Client: The target is glutathione peroxidase, with this sequence: MNTTKTDIYQLSLDLAQGGSINLADLRNNPVLIVNTATRCGLAPQFEGLEELHQEFFARGLRVIGLPSNQFADQEPETDETVTQVCKLNHGVTFPLTKKVLVNGPQTHPLLVTLKEAAPGFLGARDLKWNFTKFLIWPGAHKIKRYAPTTKPQAIRKDIRRALEASS

The starting minibinder has this sequence: RRPKDSVAYGMTLAEAREAAIGFLEYLDELRKAGDTKNYDLLKRDYDNLMKDIEYMEEEAAEEEEANQ

Consultant: Every structure and binding outcome we discuss is computed rather than measured.

Client: What happens with Asp45→Ser in the binder?

Consultant: Predicted affinity falls. Asp45, on the binder's second helix, hydrogen-bonds to target Gln74 and rests against target Trp129. Serine may be too short to do both, though the mutant's placement is too uncertain to tell. The starting design remains the parent, our best design so far.

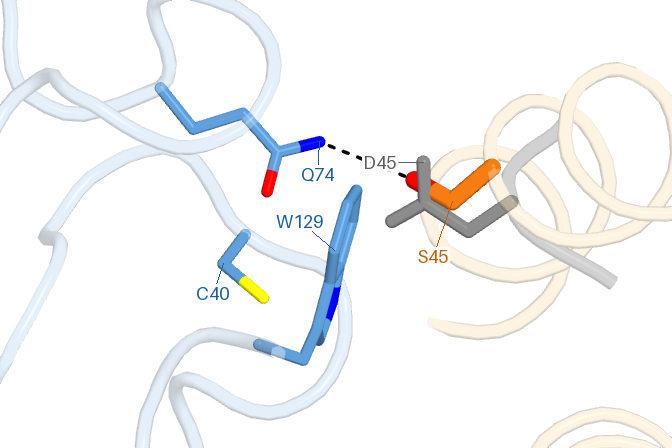
Asp45→Ser, with the old side chain gray, the new one orange, and target Cys40, Gln74 and Trp129 blue. Throughout, dashed lines are the polar contacts of just the one model drawn; the discussion ignores those that don't recur across predictions.

Client: What about Tyr26→Leu, on the first helix?

Consultant: It is predicted to impair binding. Tyr26 lies against target Leu42, Gln45, Thr149 and Lys151, and hydrogen-bonds to Gln45. The mutant has no reliable bound position, perhaps because branched leucine cannot cover the same surface as a flat ring.

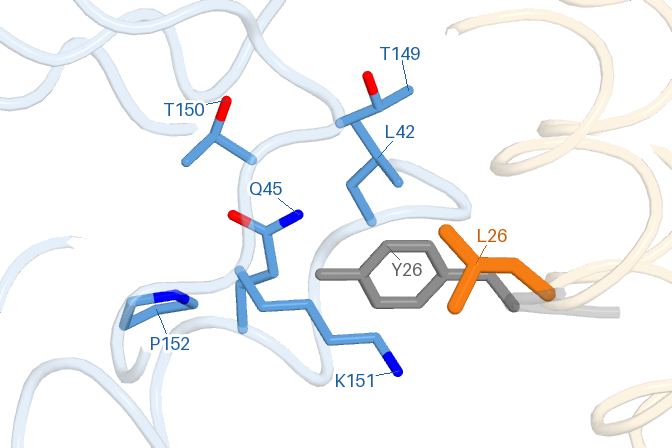
Tyr26→Leu beside target Leu42, Gln45, Thr149 and Lys151.

Client: And Tyr26→Met?

Consultant: That mutant scores below the parent, and how it docks is unclear. Methionine is flexible and hydrophobic but also lacks a ring, suggesting that this patch needs more than a greasy side chain.

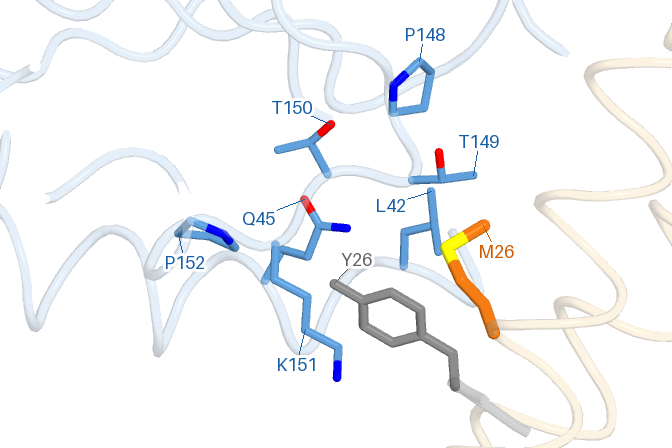
Tyr26→Met near target Leu42, Gln45 and Pro148 through Pro152.

Client: How does Phe23→Leu fare?

Consultant: The predicted effect is negative. Phe23, about a helical turn from binder Tyr26, leans on target Thr149. The smaller leucine may leave that space underfilled, but its contacts cannot be assigned with confidence.

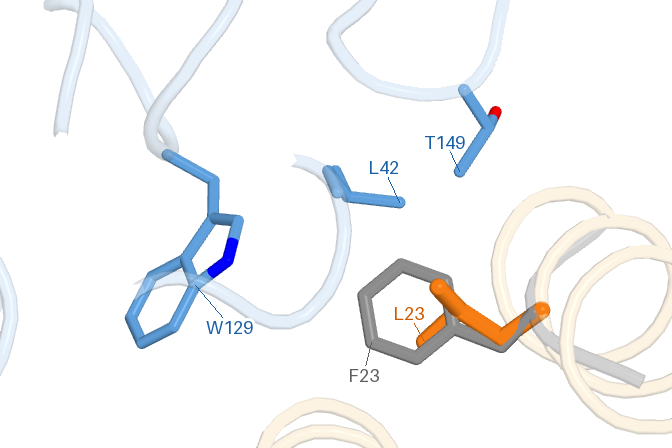
Phe23→Leu laid onto the parent's pose, with target Leu42, Trp129 and Thr149.

Client: What does Asp45→Asn do?

Consultant: It is predicted to diminish binding, and no dependable complex emerges. Asparagine is close to aspartate in size but neutral, so the carboxylate itself may matter for the hydrogen bond to target Gln74.

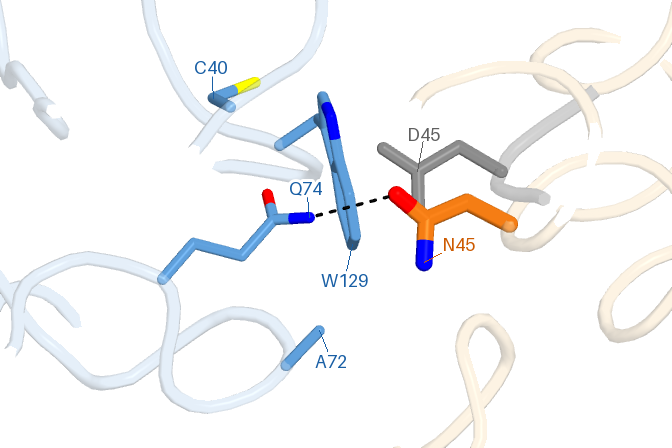
Asp45→Asn among target Cys40, Ala72, Gln74 and Trp129.

Client: How about Asp5→Lys?

Consultant: Predicted affinity rises, and this mutant becomes the parent. Asp5, in the binder's opening loop, only grazes target Ala72, and lysine makes no persistent contact. Elsewhere, binder Glu18 comes to rest on target Phe121. Reversing the charge might alter how the loop settles, but the local contacts do not explain the gain.

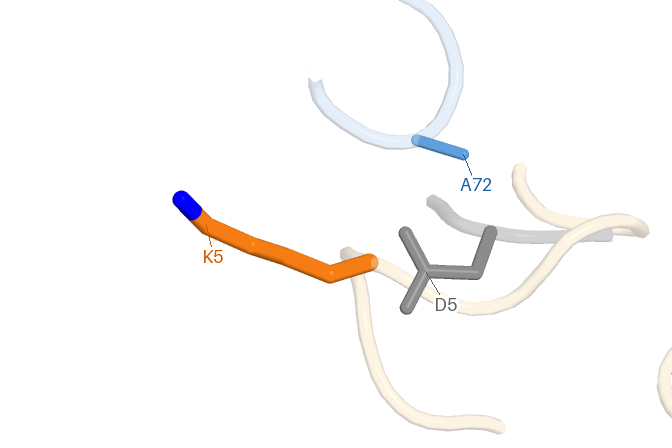
Asp5→Lys near target Ala72.

Client: With Lys5 in place, what about Asp45→Glu?

Consultant: Predicted affinity falls sharply, and the binder's position becomes uncertain. Glutamate keeps the charge but adds a methylene group. The fit against target Gln74 and Trp129 therefore seems to depend on reach as well as charge.

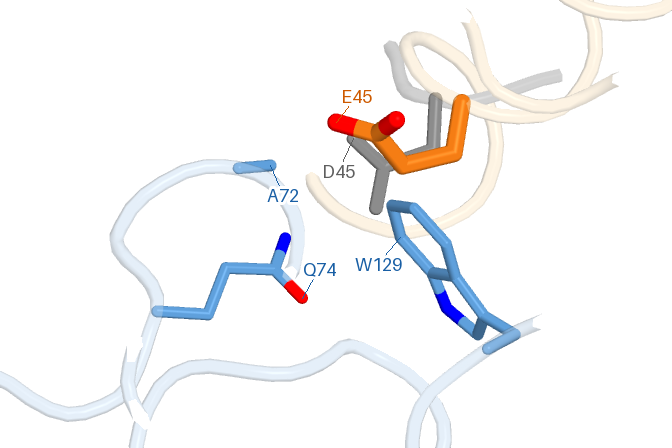
Asp45→Glu with target Ala72, Gln74 and Trp129.

Client: What comes of Met11→Thr?

Consultant: The swap is predicted to impair binding. Met11, in the binder's loop, lies against target Lys128, whereas threonine hardly reaches it. Lysine has a long hydrocarbon stem beneath its charged tip, which methionine probably covers better than a short, polar side chain can.

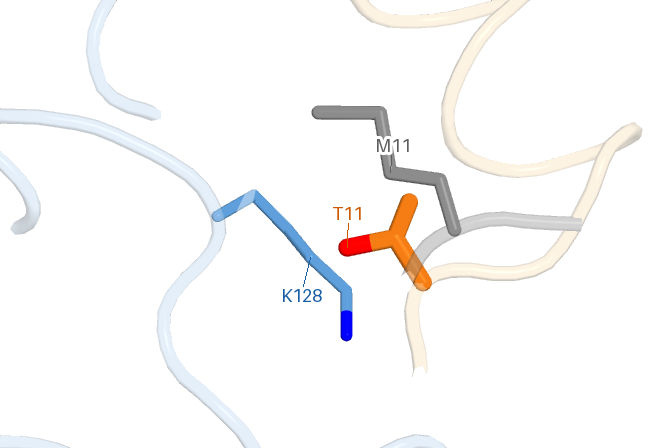
Met11→Thr beside target Lys128.

Client: And Asn38→Gln, on the second helix?

Consultant: It scores below the parent. Asn38 sits against target Gly41 and Pro44, and glutamine keeps only Pro44. Binder Asp45 gains a hydrogen bond to the backbone of target Gly41, apparently without making up the difference. The longer amide may fit this spot less neatly.

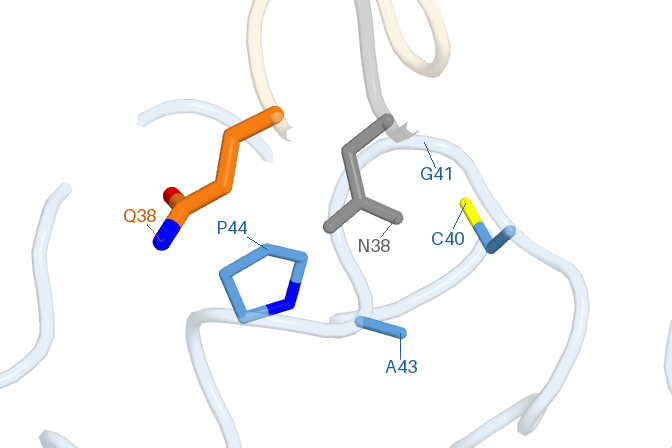
Asn38→Gln near target Cys40, Gly41, Ala43 and Pro44.

Client: What is the prediction for Asp45→Gly?

Consultant: The predicted effect is strongly negative, with no trustworthy docking. Glycine removes the side chain that meets target Gln74 and Trp129, and its flexibility may also loosen the binder's helix.

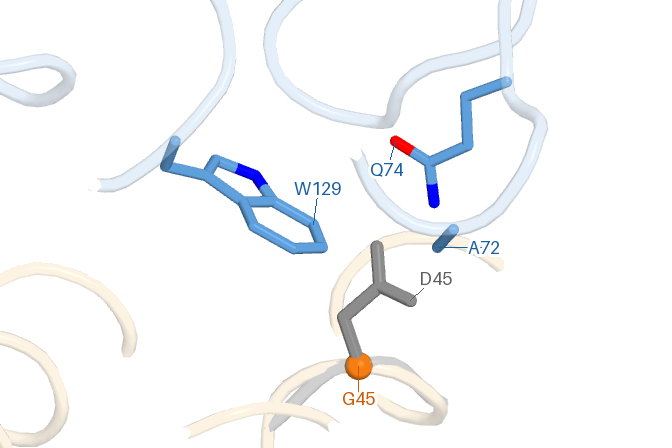
Asp45→Gly laid onto the parent's pose, with target Ala72, Gln74 and Trp129.

Client: How does Val7→Tyr compare?

Consultant: It scores far below the parent. Val7 gives the binder's loop a compact hydrophobic contact with target Trp129. Tyrosine may be too bulky there, although the mutant cannot be placed well enough to confirm crowding.

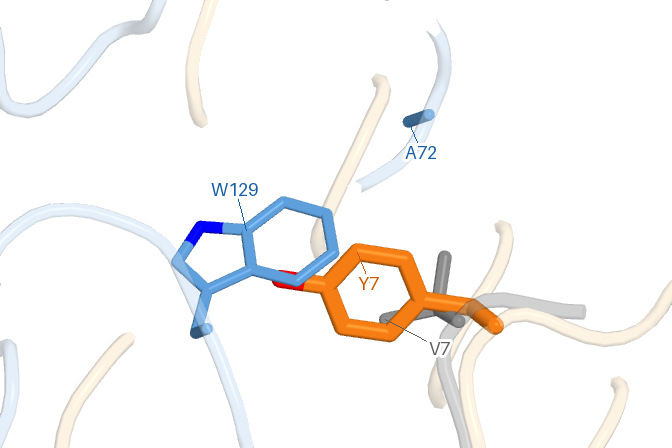
Val7→Tyr laid onto the parent's pose, beside target Ala72 and Trp129.

Client: What about Tyr26→Phe?

Consultant: Predicted affinity is essentially unchanged, so tyrosine stays. In this parent, Tyr26 contacts target Leu42 and Thr149. Phenylalanine keeps both and also meets target Gln45 and Lys151, while binder Glu18 loses its packing against target Phe121. Set beside the leucine and methionine mutants, this suggests that the ring matters more than the hydroxyl.

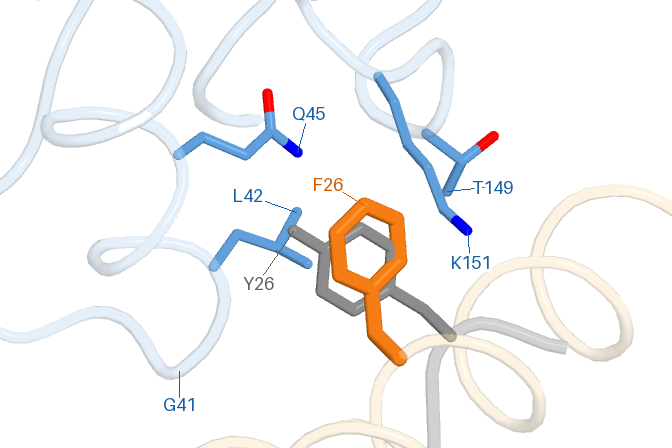
Tyr26→Phe with target Leu42, Gln45, Thr149 and Lys151.

Client: What does Phe23→Leu do in the Lys5 parent?

Consultant: It is predicted to diminish binding greatly. Here Phe23 touches target Trp129 as well as Thr149, so losing the ring may also cost an aromatic contact. Again, the leucine mutant has no clear bound arrangement.

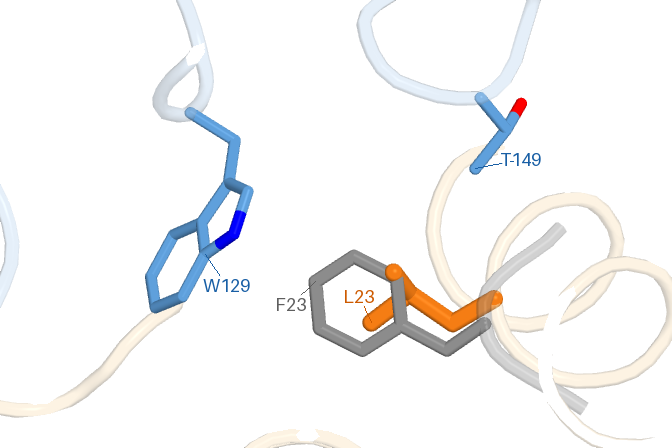
Phe23→Leu beside target Trp129 and Thr149.

Client: And Thr12→Glu?

Consultant: The predicted effect is positive, and Glu12 joins Lys5 in the parent. Thr12, in the binder's loop, has no lasting target contact in the Lys5 design. Glutamate brushes target Phe121 and Leu122, while binder Glu18 eases away from Phe121. Such light contacts leave the gain largely unexplained.

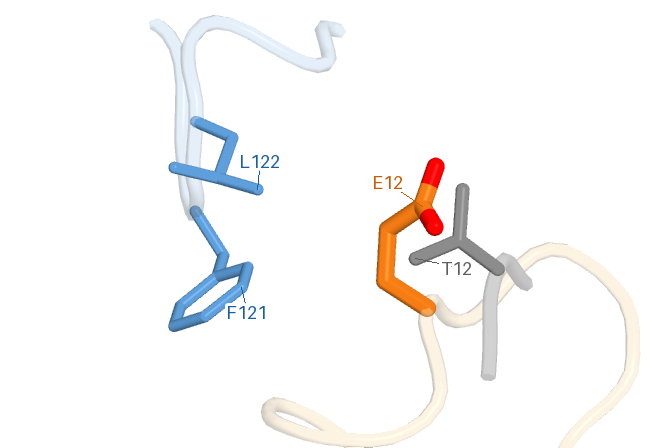
Thr12→Glu near target Phe121 and Leu122.

Client: What if the binder takes Glu18→Asp, Leu42→Glu and Asp45→His together?

Consultant: Predicted affinity falls steeply, and the new contacts are unresolved. In the parent, Glu18 on the first helix only skims target Phe121, binder Leu42 nestles against target Gly41 and Leu42, and Asp45 meets target Gln74 and Trp129. A charge in the hydrophobic contact or the loss of aspartate could each be costly, but no single swap can be blamed.

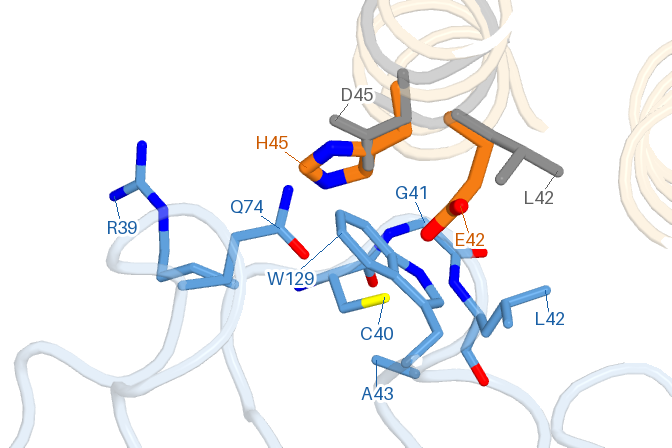
Leu42→Glu and Asp45→His laid onto the parent's pose, with target Gly41, Leu42, Gln74 and Trp129.

Client: How does Asn38→Thr turn out?

Consultant: It is predicted to impair binding. Threonine keeps the contacts with target Gly41 and Pro44, but nearby binder Leu41 loses its packing against target Cys40. Branching close to the backbone may shift how this helix sits.

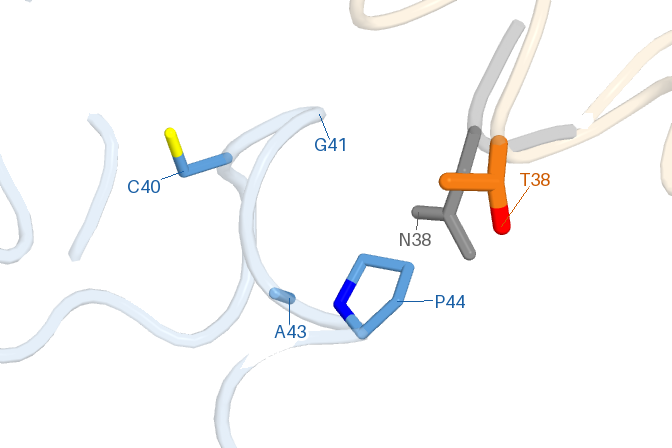
Asn38→Thr beside target Cys40, Gly41, Ala43 and Pro44.

Client: What about Arg44→Lys?

Consultant: The predicted effect is neutral, and arginine stays. Neither side chain engages the target steadily from this spot on the second helix, and both are positive, so the interface probably sees little difference.

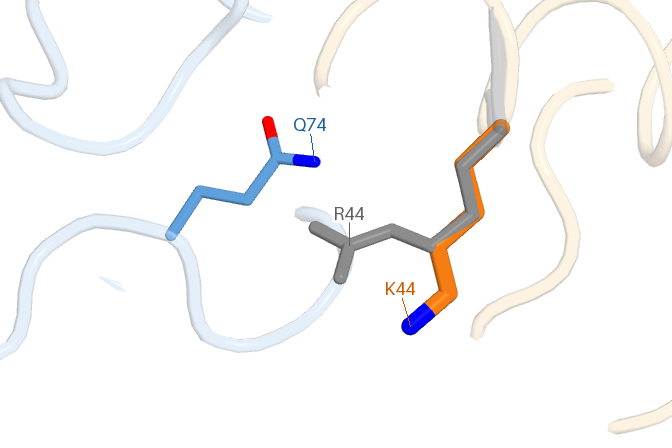
Arg44→Lys with target Gln74.

Client: And Asn38→Ser?

Consultant: Predicted affinity falls. Serine holds on to target Pro44 but loses Gly41, perhaps because it is too short. With glutamine and threonine also scoring below their parents, asparagine's particular length and shape seem to suit this position.

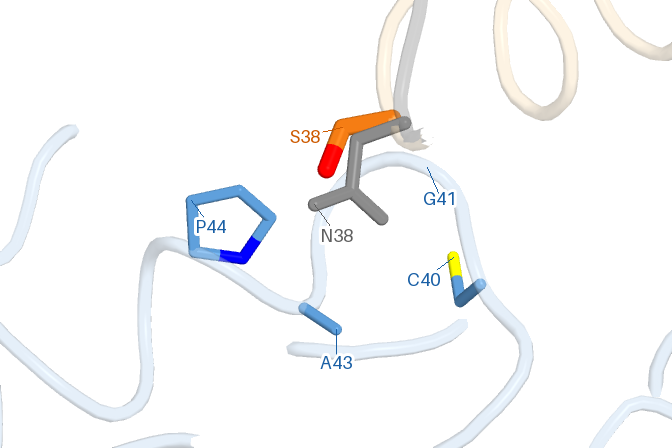
Asn38→Ser near target Cys40, Gly41, Ala43 and Pro44.

Client: What happens with Ala19→Met, Tyr26→Trp and Glu29→Asp together?

Consultant: The combination is predicted to boost binding, and all three first-helix swaps are kept. Where Ala19 only grazes target Thr149, methionine reaches target Trp129. Trp26 covers target Leu42, Gln45, Thr149 and Lys151, as tyrosine does in this parent, but hydrogen-bonds to the backbone of Thr149 instead of to Gln45. Asp29 preserves the salt bridge to target Lys151. The added packing and the new hydrogen bond are plausible contributors, but the swaps' effects cannot be separated.

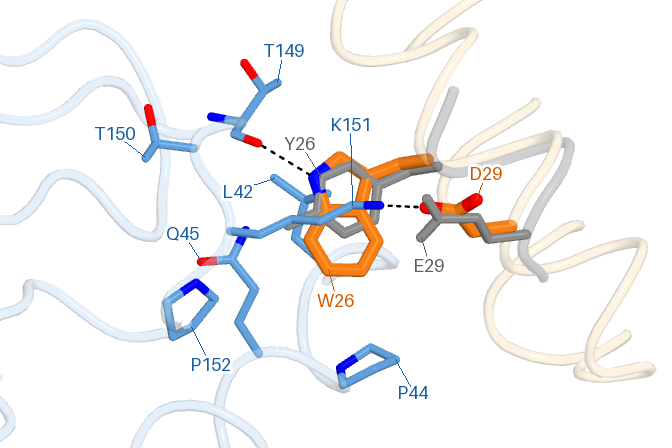
Tyr26→Trp and Glu29→Asp with target Leu42, Gln45, Thr149 and Lys151.

Client: Which design comes out best overall?

Consultant: The one carrying Asp5→Lys, Thr12→Glu, Ala19→Met, Tyr26→Trp and Glu29→Asp. Its predicted binding is far better than the starting design's, and its interface is modelled with confidence. Its sequence is: RRPKKSVAYGMELAEAREMAIGFLEWLDDLRKAGDTKNYDLLKRDYDNLMKDIEYMEEEAAEEEEANQ

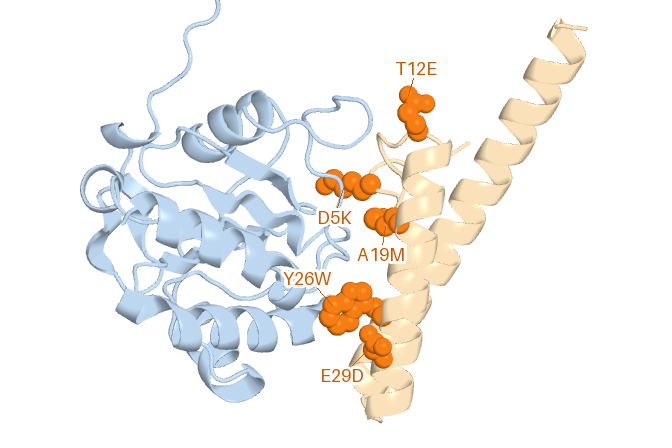
The whole final complex, with the target pale blue, the binder pale orange and the side chains that differ from the start as orange spheres.

Client: What does this target want from a binder?

Consultant: On the first helix, the predictions favor aromatic rings: Phe23 against target Trp129 and Thr149, and a ring at position 26 across target Leu42, Gln45, Thr149 and Lys151. Tyrosine and phenylalanine do about equally well at 26. Tryptophan is supported only in combination with Met19, which meets target Trp129, and Asp29, which pairs with target Lys151.

On the second helix, they favor Asp45 against target Gln74 and Trp129, and Asn38 against target Gly41 and Pro44. Between them, binder Leu41 and Leu42 supply hydrophobic packing on the target loop from Cys40 to Leu42.

In the binder's loop, they favor compact Val7 on target Trp129 and long, nonpolar Met11 on target Lys128. That lysine also takes a backbone hydrogen bond from binder Gly10 and a salt bridge from Glu15, while binder Ala14 and Glu15 cover target Phe121, though no swap tests those positions. Lys5 and Glu12 are favored without a clear structural reason.

The predictions argue against leucine at 23, leucine or methionine at 26, a bulky ring at 7, a short polar residue at 11, reshaping Asn38, and changing either the length or the charge of Asp45.